Scientist: The starting design is an antibody Fv against the sulfur carrier protein TusA from Enterobacterales.

Target: MILNLIGLRCPEPIMVIRKTIRNIKKNEKILVLSDDPATKRDIPNFCYFMEHQLLKHEITIKPYRFLLKKGL

Starting design: VH: QVQLVQSGAELKKPGSSVKVSCKASGYTFSTDDINWVKQAPGQGLEWIGRIDLELDTRHYNQDFKDKATLTVDKSTNTAYMELSSLRSEDTAVYYCARKEDDENSDWGQGTLVTVSS VL: DIQMTQSPSTLSASVGDRVTITCKASENVLYYVSWYQQKPGKAPKLLIYGAKRLKTGVPSRFSGSGSGTDFTLTISSLQPDDFATYYCGQTYIDPYTFGQGTKVEVK

Predicted complex (target, then binder):
Amino acid sequence: MILNLIGLRCPEPIMVIRKTIRNIKKNEKILVLSDDPATKRDIPNFCYFMEHQLLKHEITIKPYRFLLKKGL
Amino acid sequence: QVQLVQSGAELKKPGSSVKVSCKASGYTFSTDDINWVKQAPGQGLEWIGRIDLELDTRHYNQDFKDKATLTVDKSTNTAYMELSSLRSEDTAVYYCARKEDDENSDWGQGTLVTVSS
Amino acid sequence: DIQMTQSPSTLSASVGDRVTITCKASENVLYYVSWYQQKPGKAPKLLIYGAKRLKTGVPSRFSGSGSGTDFTLTISSLQPDDFATYYCGQTYIDPYTFGQGTKVEVK
Repeated sequence: MILNLIGLRCPEPIMVIRKTIRNIKKNEKILVLSDDPATKRDIPNFCYFMEHQLLKHEITIKPYRFLLKKGL
Repeated sequence: QVQLVQSGAELKKPGSSVKVSCKASGYTFSTDDINWVKQAPGQGLEWIGRIDLELDTRHYNQDFKDKATLTVDKSTNTAYMELSSLRSEDTAVYYCARKEDDENSDWGQGTLVTVSS
Repeated sequence: DIQMTQSPSTLSASVGDRVTITCKASENVLYYVSWYQQKPGKAPKLLIYGAKRLKTGVPSRFSGSGSGTDFTLTISSLQPDDFATYYCGQTYIDPYTFGQGTKVEVK
């Protein structure tokens, strides 16, 4: 699943990710695209504290890419 | 169990090249990153780069972009690192390591590359 | 590039001692710090990932703490098998970087 959040700004990216993750099954993957600098910290922190896996993060060049895997 | 098995030690002359292999056993390459790390004699660890197997992309430490070329053969579960234009400062043990998210990191046994005239 | 500075460079200790090694990142790396153990002639071995998460099979006397820029590896009661060199490393931003190492040796 690809989740395009380009153009969204804090707090909208995390709100959309949280809603999307609620509606998928454990071990399902989401490729998140973003361009808000806040997501460089917010998405990794969300995954860490909510116990989802952040399999990949590419934050050097826009759009930023985050490959998430739902944990719990 | 997961193992990364690297090719054997190499003795090379300045100006030549070498290709180090890193074969996975116990799993098939899929979404992992394969990283390459240099350790010169008596020195610490220096990251060379990684291959993103899922996205088929390569990421290099700028210090190695003209030295190292990273490739993968998914059909044989083998990653490769080629070092070009070898010089004496390229003498080191080279490791491959897989990184699976924040939960796992497995290292190959290392490959000694010695460059001497 | 993010510099990882370990402290101390060398540490003399006895079996049973509490050992603490610190690692400071030049920039915020969140929780993307791992700790590795390396013995002479061997590959590095992952001990701690995500700053505080213990890898499966690693003894519980090893622990990690910290976030942001300041990180600590602790060995609660040093065992004979723990004399080795320890590295921290960050995987938040390319290039990935390692601390210079801490050699833990017999007092």

How does it sit?

Colleague: The heavy chain, HC, meets a strand carrying target K56 and E58. The light chain, LC, covers a helical face around target P44 and Y48 and reaches H57 and I59. These structures are computed models, and every outcome is a prediction drawn from them, not a measurement. Numbering is sequential along each chain, and residues without HC or LC belong to the target.

Scientist: The first variant combines HC D33H and LC G50Y. HC D33 forms a salt bridge with K56, and the LC G50 backbone hydrogen-bonds to Y48. What happens?

Colleague: Predicted affinity is lower, so the start remains the baseline. The histidine packs on K56 and hydrogen-bonds to E58, while the tyrosine rests against Y48. Losing either original bond could be responsible, although HC E54 picks up a salt bridge to K56.

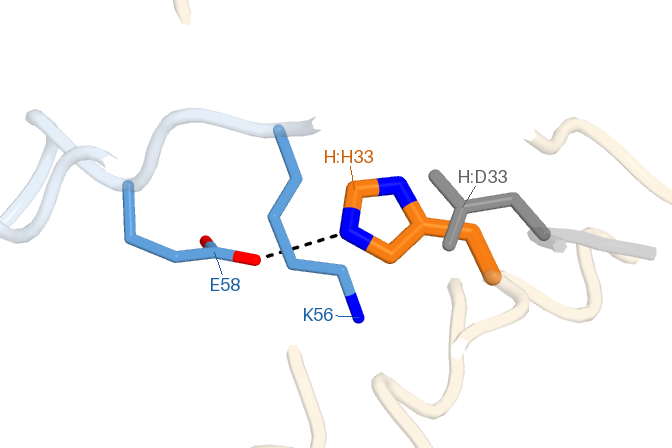
HC D33H near target K56 and E58, with the old side chain gray, the new one orange and target residues blue. Here and below, any dashes link polar atoms that lie close in one sampled model; a bond that most other predictions lack is treated as absent in the text.

Scientist: LC Y31 in CDR-L1 packs on P44 and Y48 and hydrogen-bonds to the P44 backbone. What about LC Y31K?

Colleague: It is predicted to diminish binding. Lysine lies against Y48 and F49 but gives up both interactions with P44, apparently with no hydrogen bond in return.

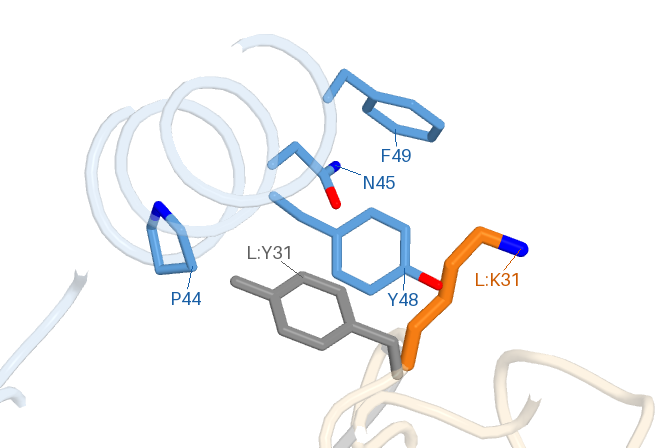
LC Y31K with target P44, N45, Y48 and F49.

Scientist: HC D33N removes the charge facing K56. It comes with LC R53L, replacing an arginine that packs on Y48 and bonds to its backbone.

Colleague: Predicted affinity is about the same, and the baseline stays. Neither new residue holds a steady contact. HC E54 pairs with K56 and HC T57 bonds to E58, which may compensate.

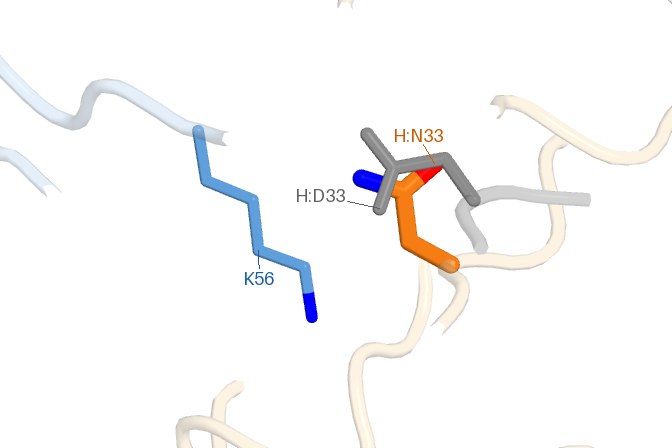
HC D33N beside target K56.

Scientist: And LC R53S with LC Y92V? Besides that arginine on Y48, this replaces a CDR-L3 tyrosine that bonds to the K40 backbone, bonds through its own backbone to H57 and packs on I59.

Colleague: Predicted affinity is far lower, with no reliable placement of the antibody. Valine lacks the tyrosine's reach and hydroxyl, a plausible cause, though both substitutions could contribute.

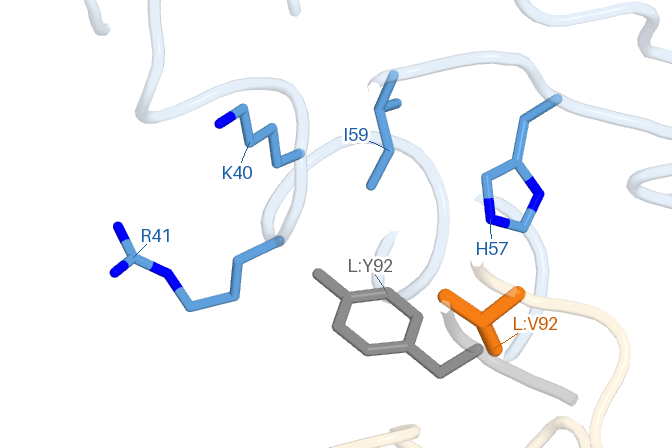
LC Y92V with target K40, R41, H57 and I59.

Scientist: Suppose that tyrosine takes a polar replacement, LC Y92N, while LC K52E reverses a charge lying against Y48?

Colleague: The pair is predicted to diminish binding sharply, and again the complex is too uncertain to read contacts from. Suspicion falls on LC Y92, since both variants lose it.

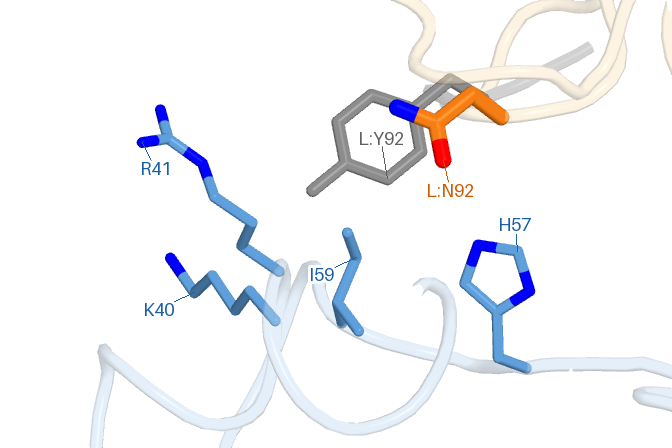
LC Y92N with target K40, R41, H57 and I59.

Scientist: Another tyrosine packs on P44 and H57. How does LC Y32S fare?

Colleague: There is little change in predicted affinity, so it isn't kept. Serine has no lasting contact, while HC L55 gains packing on R65. This ring seems dispensable despite touching the target.

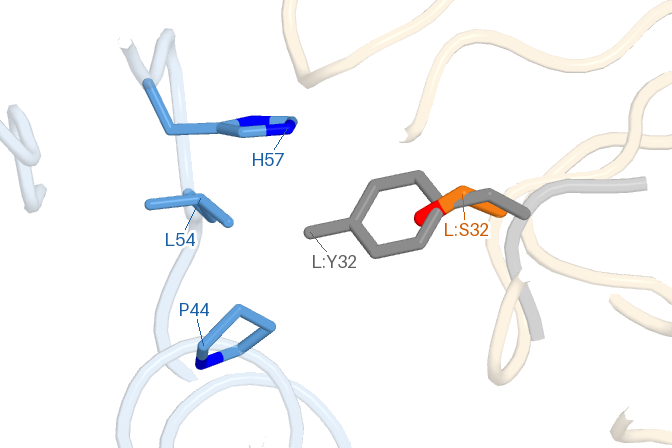
LC Y32S with target P44, L54 and H57.

Scientist: LC G50S adds a small side chain where the CDR-L2 backbone bonds to Y48. Does that matter?

Colleague: Predicted binding holds roughly level, leaving the baseline in place. The hydrogen bond survives, as it can when the main chain provides it and the side chain fits.

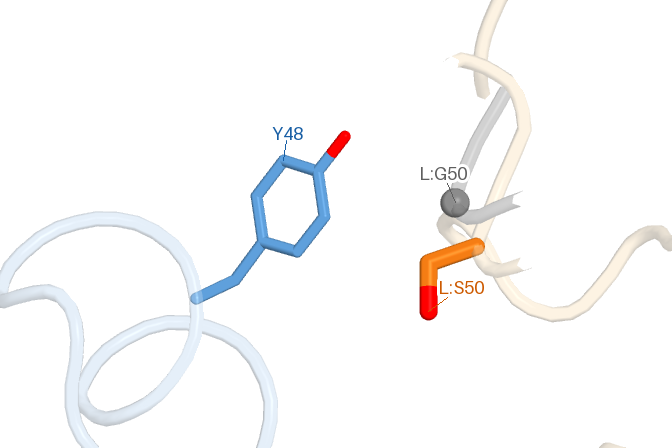
LC G50S beside target Y48.

Scientist: Next are HC T57S in CDR-H2 and HC E103Y in CDR-H3. Neither original residue touches the target steadily.

Colleague: Predicted affinity is higher, and this becomes the baseline. Serine hydrogen-bonds to E58, and tyrosine packs on Y48. HC L55 also meets E58, and HC D102 makes backbone bonds with target L54 and L55. Either substitution, or both, could explain the gain.

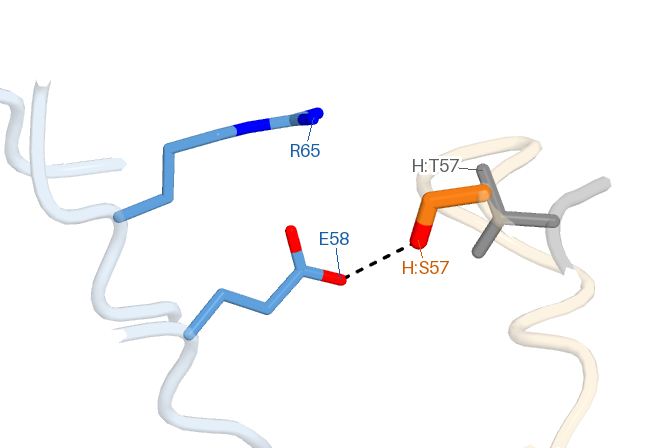
HC T57S with target E58 and R65.

Scientist: On that baseline, what about HC T31D with LC Y31R? The threonine's backbone bonds to K56; the tyrosine bonds to the P44 backbone and now packs on P44, N45 and Y48.

Colleague: Together they are predicted to boost binding, and both carry forward. Aspartate keeps the backbone bond. Arginine packs on Y48 and hydrogen-bonds to N45, a bond the lysine didn't make, perhaps for lack of the longer, forked tip. LC I93 and LC D94 engage I59 and T60, though HC D102 loses its backbone bonds.

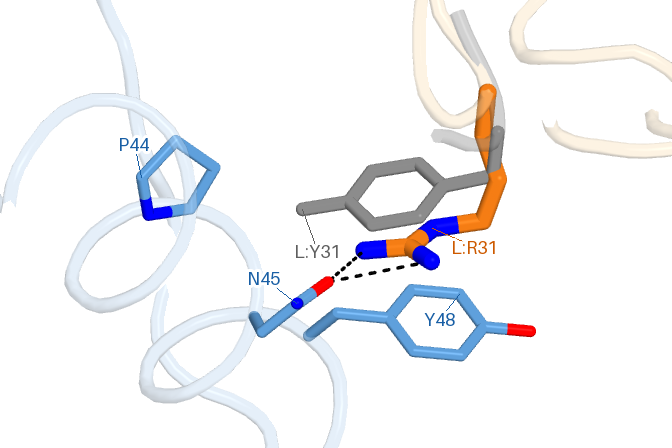
LC Y31R with target P44, N45 and Y48.

Scientist: HC D102 now hydrogen-bonds to H57, and LC D94 packs on T60 and bonds to it through the backbone. What do HC D102T and LC D94S do?

Colleague: Predicted affinity drops a long way. Threonine packs on L54 without the H57 bond, serine only grazes T60, and CDR-H2 loses bonds to K56, E58 and R65. Contacts gained elsewhere apparently cannot compensate.

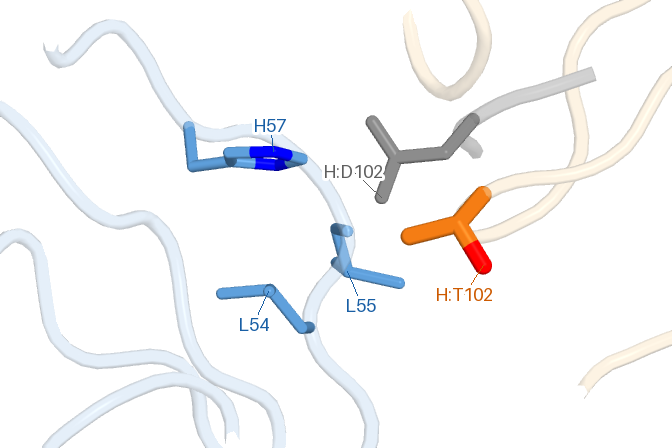
HC D102T with target L54, L55 and H57.

Scientist: HC D52 packs against K56 and forms a salt bridge with it, but sits near the like-charged E58. What if HC D52K accompanies LC Y92T, at the tyrosine touching K40, H57 and I59?

Colleague: Predicted affinity is much lower, and no dependable binding arrangement emerges. Lysine might repel K56, but every variant lacking LC Y92 has lost its placement, so the charge reversal can't be singled out.

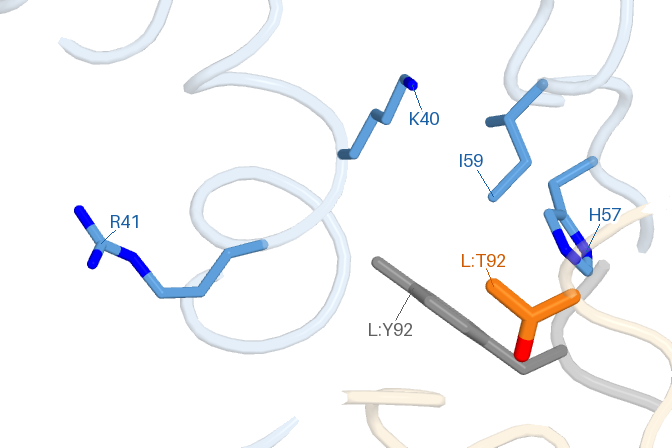
LC Y92T with target K40, R41, H57 and I59.

Scientist: Then take HC D52V alone, changing the same aspartate between K56 and E58.

Colleague: This one is predicted to boost binding and becomes the baseline. Valine still packs on K56, and LC D94 gains a hydrogen bond to T60. Both HC D52 and HC E54 lose their salt bridges to K56, so relieving repulsion from E58 may be worth more than those pairings.

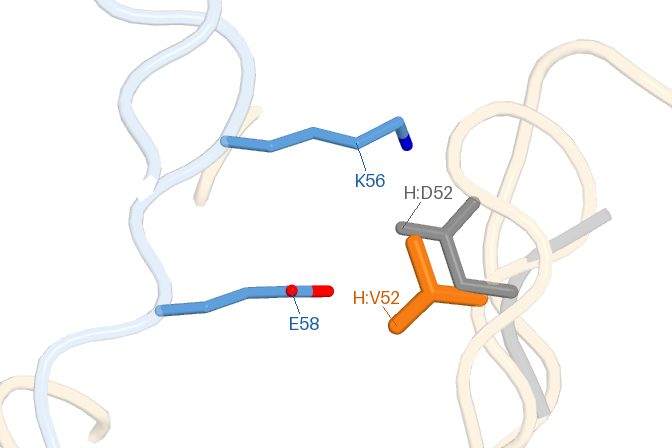
HC D52V with target K56 and E58.

Scientist: LC R31Y restores the original tyrosine, replacing the arginine on N45 and Y48. What follows?

Colleague: Predicted affinity is lower, so arginine stays. Tyrosine recovers its P44 contacts and packs on Y48, but the N45 bond is gone. This isolates a benefit from arginine, plausibly through that bond.

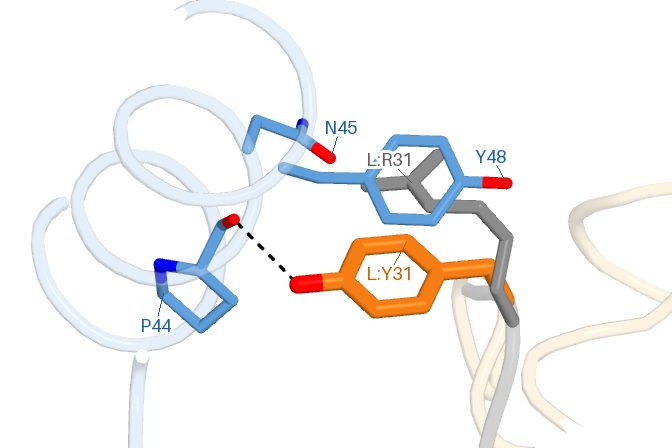
LC R31Y with target P44, N45 and Y48.

Scientist: HC L55 packs on target L31, K56 and E58, with a backbone bond to R65, and HC S57 bonds to E58. How about HC L55E with HC S57P?

Colleague: They are predicted to diminish binding greatly. Neither keeps a steady contact, and HC D31 and HC E54 also let go of K56. Glutamate brings negative charge toward E58, while proline lacks a hydroxyl and constrains the loop; either could unsettle it.

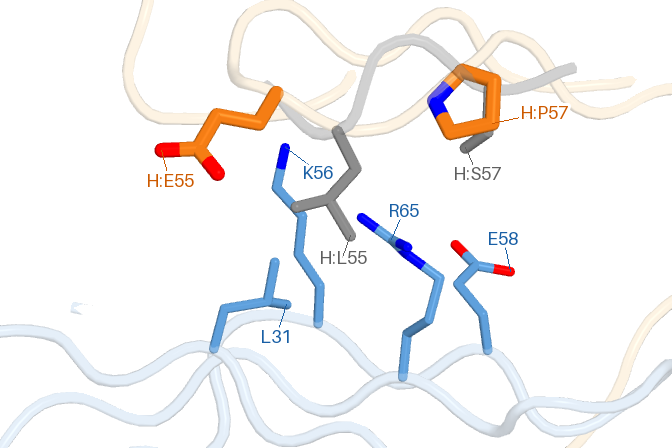
HC L55E and HC S57P with target L31, K56, E58 and R65.

Scientist: HC D101 only brushes target L55. What does HC D101K do?

Colleague: Predicted affinity is essentially unchanged, and the baseline stands. Lysine packs on target L55, but charge seems to matter little here.

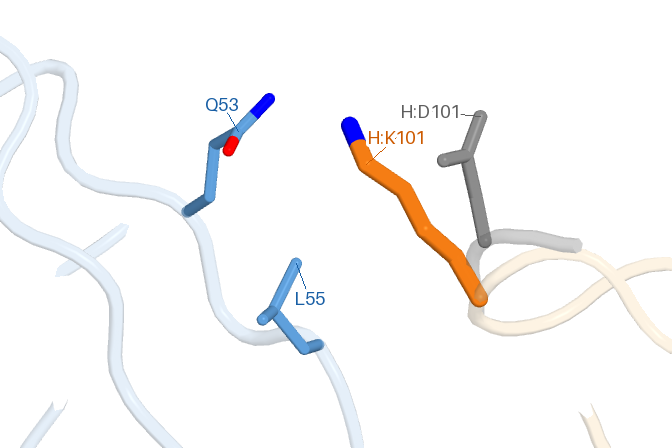
HC D101K with target Q53 and L55.

Scientist: And HC D101K together with HC D102T, at the neighbor bonded to H57?

Colleague: Now predicted affinity is far lower. Lysine still packs on target L55, while threonine makes no stable contact. Since the lysine alone is tolerated, this implicates HC D102T, probably through the missing H57 bond.

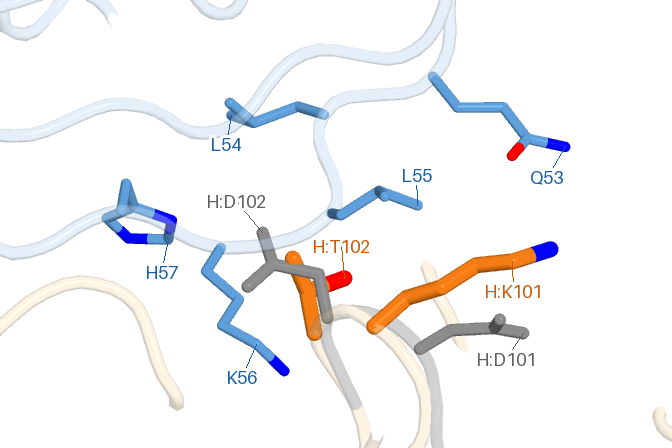
HC D101K and HC D102T with target Q53, L54, L55, K56 and H57.

Scientist: HC V52 packs on K56. What about the larger HC V52W?

Colleague: It is predicted to diminish binding substantially. Tryptophan touches K56 and E58, and HC D31 gains a salt bridge to K29, but HC E54 and HC L55 lose their packing on K56. The ring probably crowds out its neighbors.

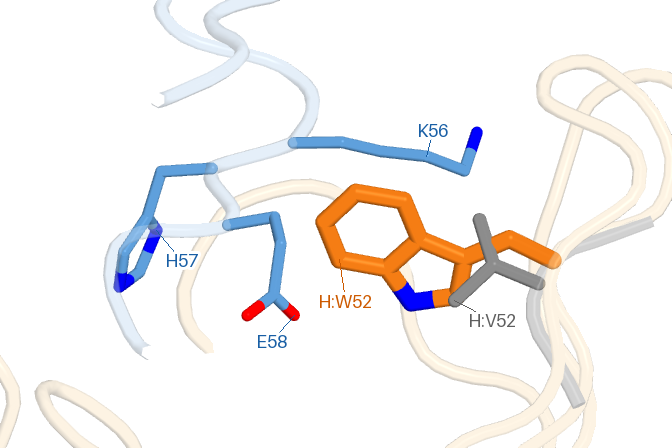
HC V52W with target K56, H57 and E58.

Scientist: What if HC D102T is paired with LC R31Y, changing the residues bonded to H57 and N45?

Colleague: Predicted affinity falls steeply. Threonine scarcely reaches L54, and tyrosine packs on Y48 and F49. Both hydrogen bonds disappear, which fits the earlier losses at these positions.

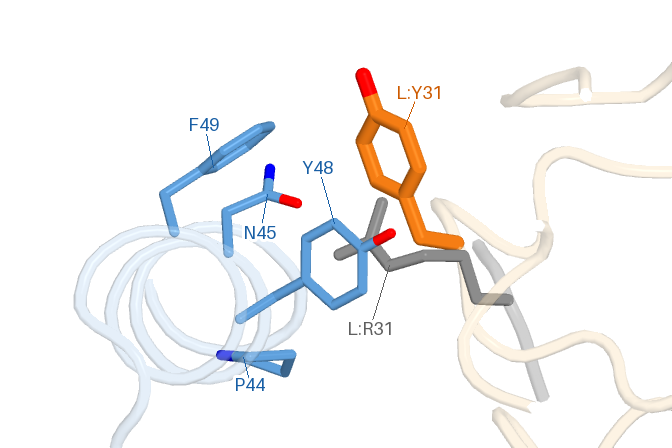
LC R31Y with target P44, N45, Y48 and F49.

Scientist: Which design is best overall?

Colleague: The one carrying HC T31D, HC D52V, HC T57S, HC E103Y and LC Y31R. Its predicted affinity is far higher than the start's, and its interface is modeled with confidence.

Final design: VH: QVQLVQSGAELKKPGSSVKVSCKASGYTFSDDDINWVKQAPGQGLEWIGRIVLELDSRHYNQDFKDKATLTVDKSTNTAYMELSSLRSEDTAVYYCARKEDDYNSDWGQGTLVTVSS VL: DIQMTQSPSTLSASVGDRVTITCKASENVLRYVSWYQQKPGKAPKLLIYGAKRLKTGVPSRFSGSGSGTDFTLTISSLQPDDFATYYCGQTYIDPYTFGQGTKVEVK

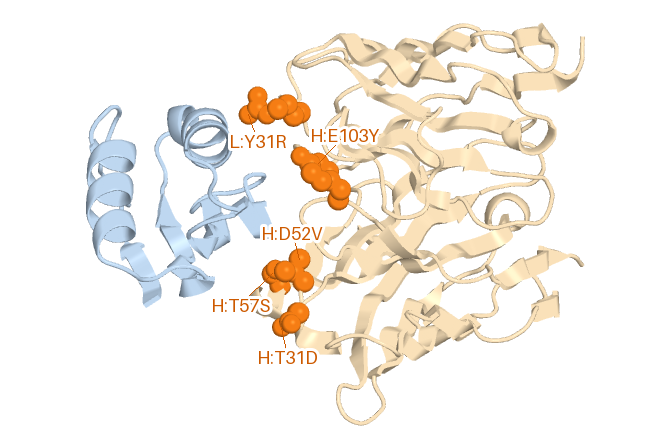
The final complex, with the target pale blue, the binder pale orange and side chains that differ from the start as orange spheres.

Scientist: So what does this target want from a binder?

Colleague: Around K56 and E58, the predictions favor a compact, uncharged side chain at HC 52, with leucine at HC 55 and serine at HC 57, although those two are never changed alone. They favor aspartate at HC 102 for H57, and arginine at LC 31 to bond with N45 while lying against Y48. Tyrosine at LC 92 appears central, spanning K40, H57 and I59, though all its replacements come paired with other substitutions. LC 32 and HC 101 look more forgiving.

The predictions argue against tryptophan or the original aspartate at HC 52, threonine at HC 102, lysine or tyrosine at LC 31, and smaller side chains at LC 92.